User: The target is the cyclic-di-AMP receptor from Bacillota: MKFIVAVVEDDISHDITKLLAVKKIRCTKISSTGGALKKGNSTLIIGFKDEQLDEILKIFKDISENRLKEPDDKKSYNANVFVLNMEKSESF

The starting binder is a nanobody: QVQLQESGGGLVQAGGSLRLSCAASGNEALLYYLGWYRQAPGKEREFVAAISYFGRTKYADSVKGRFTISRDNAKNTVYLQMNSLKPEDTAVYYCASGSGKYWGQGTQVTVSS

A model of the two together, with the target as the first chain:
């Protein structure tokens, strides 16, 4: 079983989570450690079936690469995506 | 592989209104974000407004409250409603996609006093 941990800029995280929801891919968003200054990052946790991986990566790629930027928005990283094996999960 | 066709430009008096349209077609990823840039004579091209497929909008400070961007996803058409126009809004307006890599031919907006 696998899941994604992704760190994305806040200004695209909304569009990513909306597109994942349209494709019925569950996504949990948690607050970034960047705080309330200017731009921060969001962390997304995405559980998925193995056949969904390429579709999910394409969503991150398409959104990150094709957003329109303000003139002062030159320095940004798009998204860091980590694909992880889930060893164990439990609910209480 | 995106096609962008602007329309709706023209001459208008200060204080007036104008609505620009952009018919877009092509690769789905290039249509997620559509927007408008403008270029006045002797100035660099500047960002005006953008809208995501899901309706999230951004505006340049100089147009907030006066301009409204919207889109019709069924027609793949993006609109710019420009109200309270000022002579400073005179420019060629470009529809754009793909992080600004793709632009239409532009439509002239001229605002007279």
């Amino acid at each position: 079983m696998k899941f994604i941990v992704a760190v994305v800029e806040d200004d695209i995280s909304h569009d990513i989570t909306k597109l994942l929801a349209v494709k019925k891919i569950r996504c949990t968003k948690i607050s970034s450690t960047g705080g309330a200054l200017k731009k921060g990052n969001s962390t997304l946790i995405i559980g998925f079936k193995d056949e969904q991986l390429d579709e999910i990566l394409k969503i991150f790629k398409d959104i990150s690469e094709n957003r329109l930027k303000e003139p002062d928005d030159k320095k940004s990283y798009n998204a860091n995506v980590f694909v992880l094996n889930m060893e164990k999960s439990e609910s209480f | 592989q995106v096609q962008l066709q602007e329309s709706g430009g023209g001459l208008v008096q200060a204080g007036g209104s104008l609505r620009l349209s952009c018919a877009a077609s092509g690769n789905e990823a290039l249509l997620y974000y559509l927007g408008w840039y403008r270029q006045a004579p002797g100035k660099e091209r500047e960002f005006v407004a953008a809208i995501s497929y899901f309706g999230r909008t951004k505006y340049a400070d100089s147009v907030k409250g006066r301009f409204t961007i919207s889109r019709d996803n069924a027609k793949n058409t993006v609109y710019l409603q420009m109200n309270s126009l000022k002579p400073e809004d005179t420019a060629v307006y470009y529809c754009a996609s793909g992080s600004g890599k793709y632009w239409g031919q532009g439509t002239q907006v001229t605002v007279s006093s």

Where does it sit?

Model: The modelled site spans helical target residues D11, H14, D15, K18, L19, D62, I63, E65 and N66, and the loop from R67 to P71. Numbering is sequential along each chain, not an antibody scheme. All structures and binding outcomes here are predictions, with no measurements behind them. Each variant carries replacements in the reference, the best binder so far.

User: What does Y33->Q in CDR1 do to complex formation?

Model: Complex formation is predicted to be disfavoured. Y33 hydrogen-bonds to target D15 and packs against I63, N66 and R67. The variant has no reliable pose, perhaps because glutamine cannot supply the ring's broad surface.

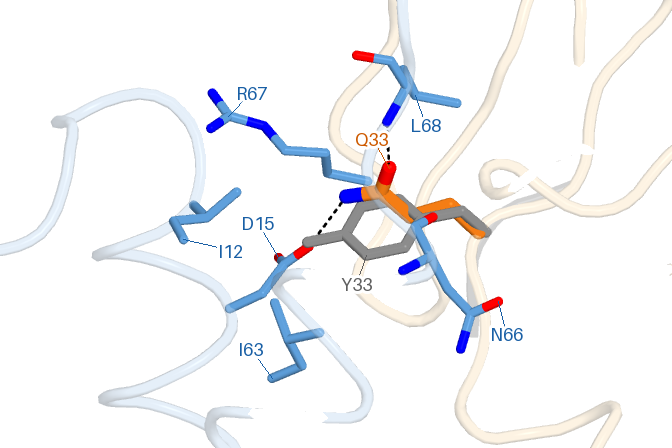
Y33->Q near target D15, I63 and R67, with the old side chain gray, the new one orange and target residues blue. Dashes in these pictures mark polar contacts in a single prediction; a bond that most other predictions lack is treated as absent in the text.

User: Is A29->K, Y33->D, L34->I and G98->A a gain, loss or neutral?

Model: A predicted loss, with no dependable pose. Binder A29 rests on target D62, while L34 and G98 graze L68. Aspartate at 33 might repel target D15, but no replacement is isolated.

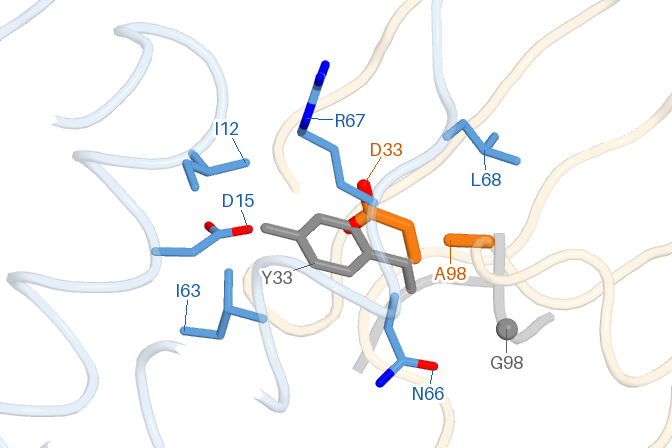
Y33->D and G98->A near target D15, N66 and L68.

User: Does Y32->L with Y33->H disrupt association?

Model: Yes, disruption is predicted. Y32 packs against target L19, D62 and I63, so both CDR1 contact residues shrink together. The model cannot place this variant confidently.

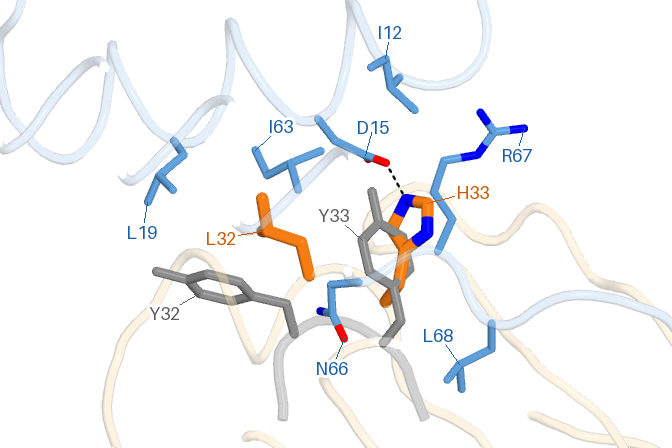
Y33->H and Y32->L near target D15, L19 and I63.

User: Does L30->V in CDR1 compromise binding?

Model: No, it is predicted to roughly match the reference. Either residue only brushes target N66. Elsewhere, new salt bridges to target D15 and E70 accompany lost packing by binder Y32 and F47. L30 remains.

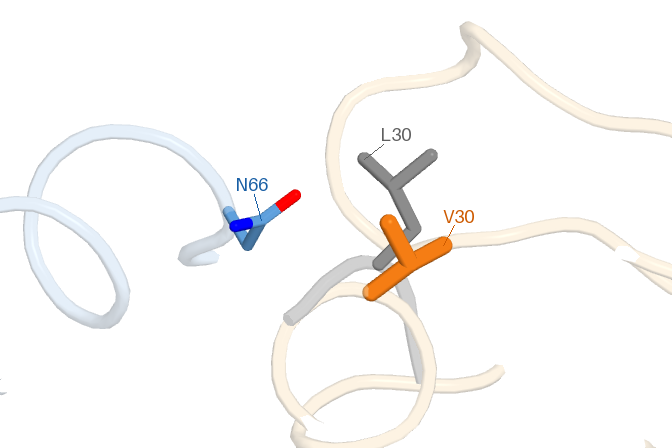
L30->V beside target N66.

User: I need a binder at least as good as the reference. Does S99->A in CDR3 clear that bar?

Model: It is predicted to be about level, so S99 stays. Alanine loses serine's hydrogen bonds to the target backbone at E65 and R67 but keeps the backbone-to-backbone bond with N66. The hydroxyl appears dispensable.

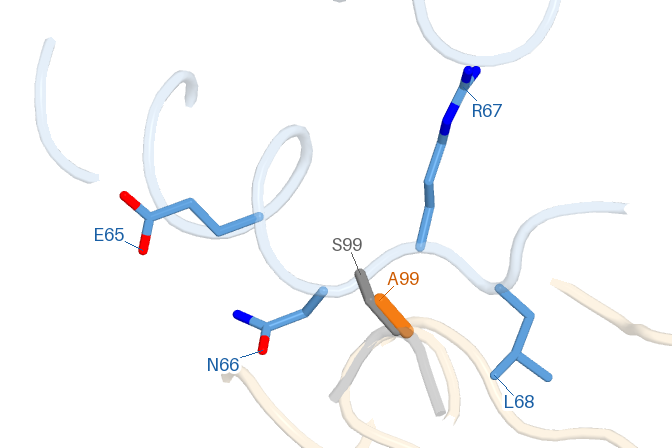
S99->A near target E65, N66 and R67.

User: Summarise the consequence of Y33->R, F54->L, K58->H and S97->Y.

Model: Greatly reduced predicted binding, with no credible pose. Besides Y33, the variant gives up CDR2's F54, which covers target D15, K18, L19 and V22, and K58, which pairs with D11. It also adds bulk at 97 near target L68. Any of these could be responsible.

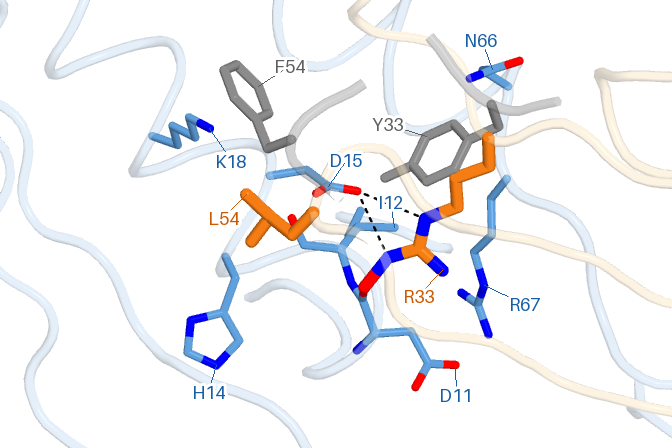
Y33->R and F54->L near target D15, K18 and R67.

User: How do Y32->L, Y33->H, Y53->L and S99->G affect complex formation?

Model: It is predicted to be favoured, and this becomes the reference. L32 keeps target D62 and I63 but leaves L19. H33 trades the bond to target D15 for one to the L68 backbone, packing against R67 and L68. In CDR2, L53 brushes target D15 and L19, where tyrosine had no stable contact. G99 retains the backbone bond to target N66. The same CDR1 pair fares worse alone, so it apparently needs L53, G99 or both.

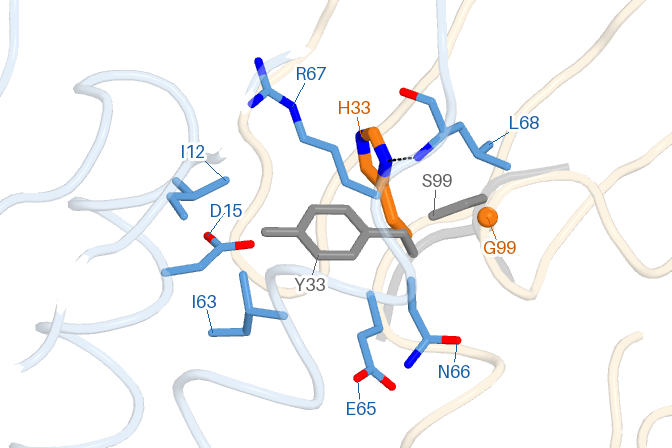
Y33->H and S99->G near target N66, R67 and L68.

User: Gain, loss or neutral for L53->D with G98->A?

Model: A large predicted loss, without a trustworthy pose. Aspartate would put negative charge near target D15, and alanine might crowd CDR3 beside target N66. Their effects cannot be separated.

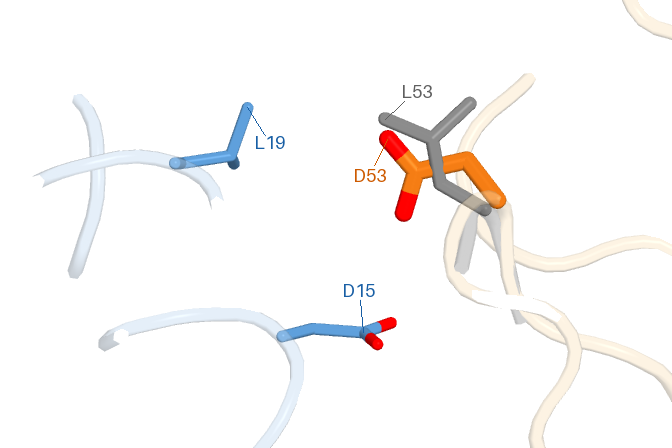
L53->D near target D15 and L19, with the variant laid onto the earlier design's pose.

User: Does L30->P disrupt association?

Model: Yes, severely, in the prediction, and no convincing pose emerges. Leucine's slight contact with target N66 does not explain this. Proline restricts the backbone and removes its NH, so it may distort CDR1.

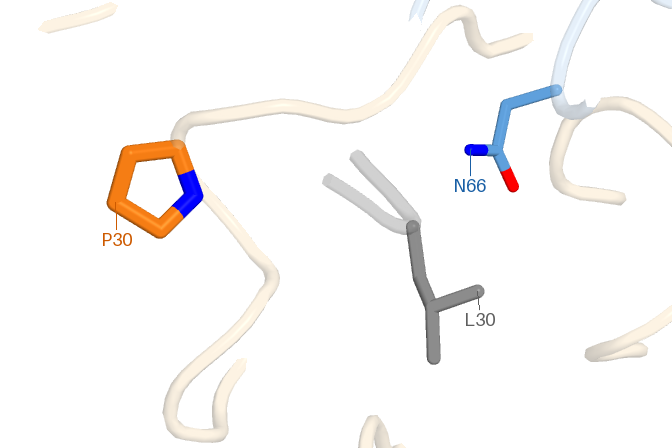
L30->P beside target N66, with the variant laid onto the earlier design's pose.

User: Does G100->N in CDR3 compromise binding?

Model: No, it is a predicted improvement and is carried forward. Glycine only grazes target L68, whereas asparagine packs against L68 and K69 and hydrogen-bonds to the K69 backbone. Its amide seems well suited to that exposed loop. Binder H33 and F54 also gain hydrogen bonds to target E70 and D15, while K58 swaps its D11 salt bridge for a bond to the P71 backbone.

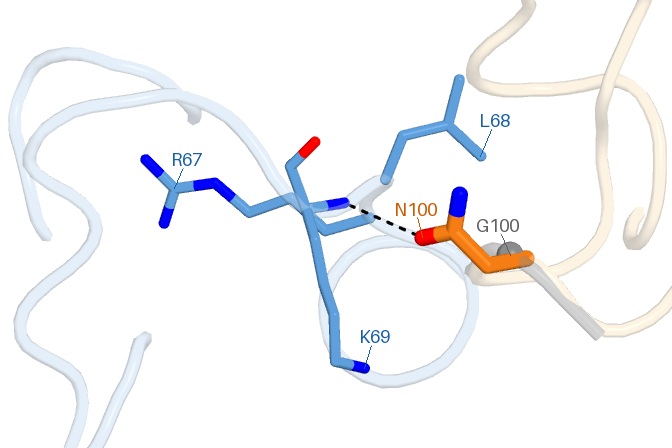
G100->N near target L68 and K69.

User: Does L30->Y, S52->A, G98->A and G99->R at least match the reference?

Model: No, it is predicted to fall far short and cannot be placed reliably. Alanine at 52 removes the hydroxyl that bonds to target D15, and the other replacements add bulk around target N66. Either could contribute.

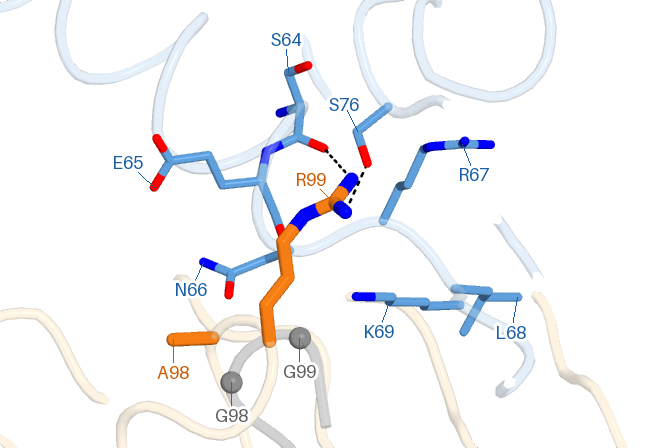
G99->R and G98->A near target E65, N66 and R67.

User: Summarise the effect of L30->Y with G98->Q.

Model: Sharply reduced predicted binding, with the pose unresolved. Both original residues lie lightly against target N66, where larger ones may not fit. Every variant replacing G98 so far loses, but always alongside other replacements.

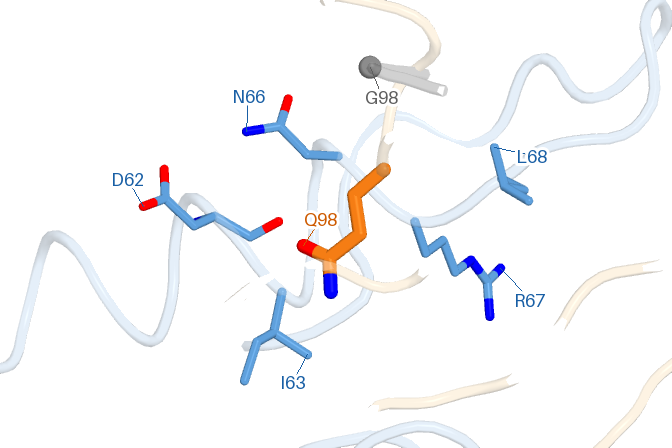
G98->Q near target I63, N66 and L68.

User: What does G99->S do to complex formation?

Model: It is predicted to leave it essentially unaffected, so G99 stays. Serine keeps the backbone bond to target N66, adding packing there and a bond to the R67 backbone. This hints that L53 matters more than G99 in the earlier gain, although the background now differs.

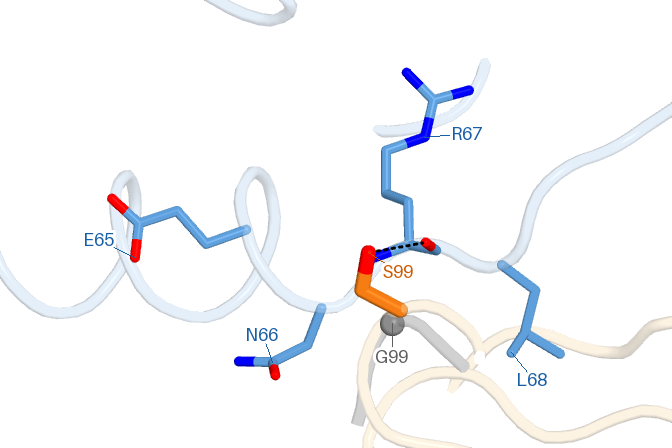
G99->S near target N66 and R67.

User: How would you label L30->S with R56->V?

Model: A predicted gain, and the new reference. S30 still only brushes target N66. In CDR2, R56 bonds to the target D11 backbone and pairs with E70, but sits close to positively charged R67. Valine instead packs against target H14. Binder K58 now bridges to target D11 and E70, though its P71 bond and H33's E70 bond disappear. Less crowding of positive charge may help, but neither replacement is tested alone.

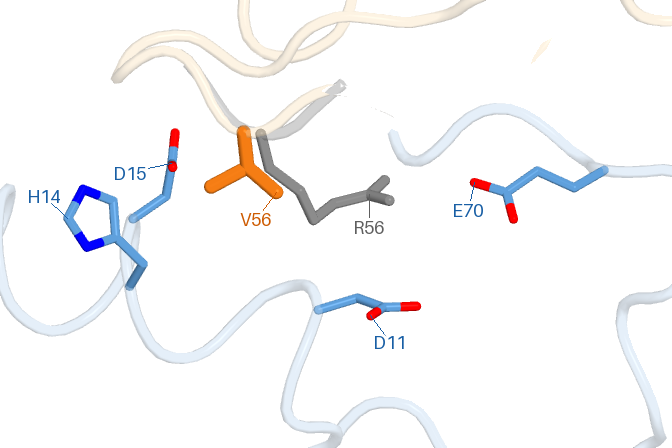
R56->V near target D11, H14 and E70.

User: Does H33->Y, V56->I, S97->N and K101->H disrupt association?

Model: Yes, strong disruption is predicted, leaving no reliable pose. Tyrosine may not reproduce H33's fit against target R67 and L68. However, the variant also enlarges 56 beside target H14 and 97 beside L68, so the cause is uncertain. K101 has no lasting target contact.

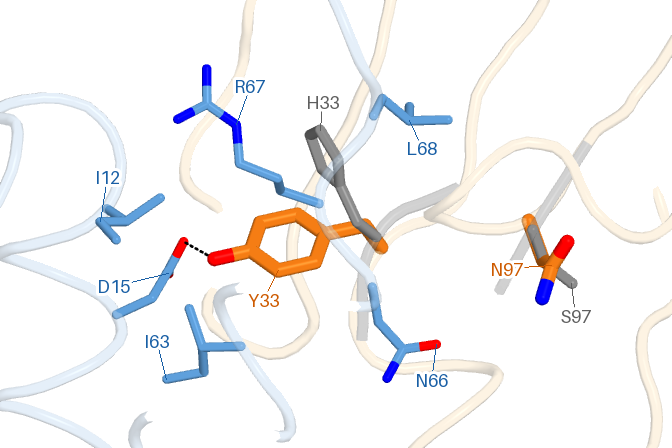
H33->Y and S97->N near target D15, R67 and L68.

User: Does K58->R compromise binding?

Model: No, predicted binding is about the same, and K58 stays. Arginine keeps the salt bridge to target E70, loses the one to D11, and has K39 instead of R67 as its like-charged target neighbour. Either positive side chain seems to serve.

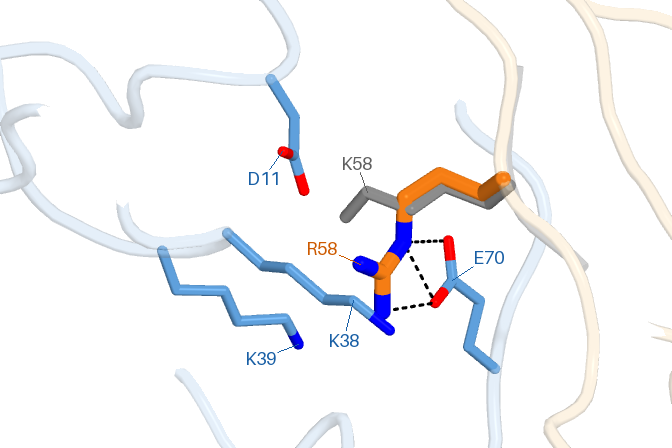
K58->R near target D11, K39 and E70.

User: Which design is best overall, and what does this target want?

Model: The best carries L30->S, Y32->L, Y33->H, Y53->L, R56->V, S99->G and G100->N: QVQLQESGGGLVQAGGSLRLSCAASGNEASLLHLGWYRQAPGKEREFVAAISLFGVTKYADSVKGRFTISRDNAKNTVYLQMNSLKPEDTAVYYCASGGNKYWGQGTQVTVSS

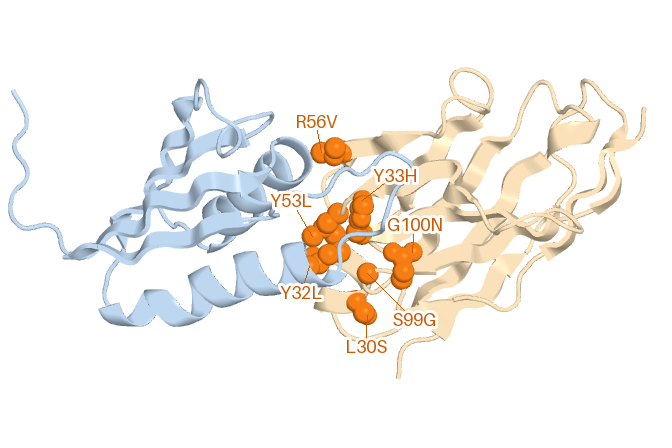
The final complex, with the target pale blue, the binder pale orange and side chains that differ from the start as orange spheres.

Its predicted binding is far better than the start's, with moderate confidence in the interface.

The predictions favour hydrogen bonds to the target's backbone from N66 to K69. These come from binder H33, framework Y37, the backbone of a small residue at 99, and N100, the only replacement that improves the design by itself. Against the target's helices, they favour A29 and L32 packing around D62 and I63, S52 bonding to D15, and hydrophobic L53, F54 and V56 along H14 to L19. Framework F47 covers target E70 and P71, and a positive residue at 58 pairs with E70.

They argue against proline at 30, and against changing Y33 without support from other positions. More tentatively, since these replacements come in groups, avoid acidic residues near target D15, tyrosine at 30 and any side chain at 98.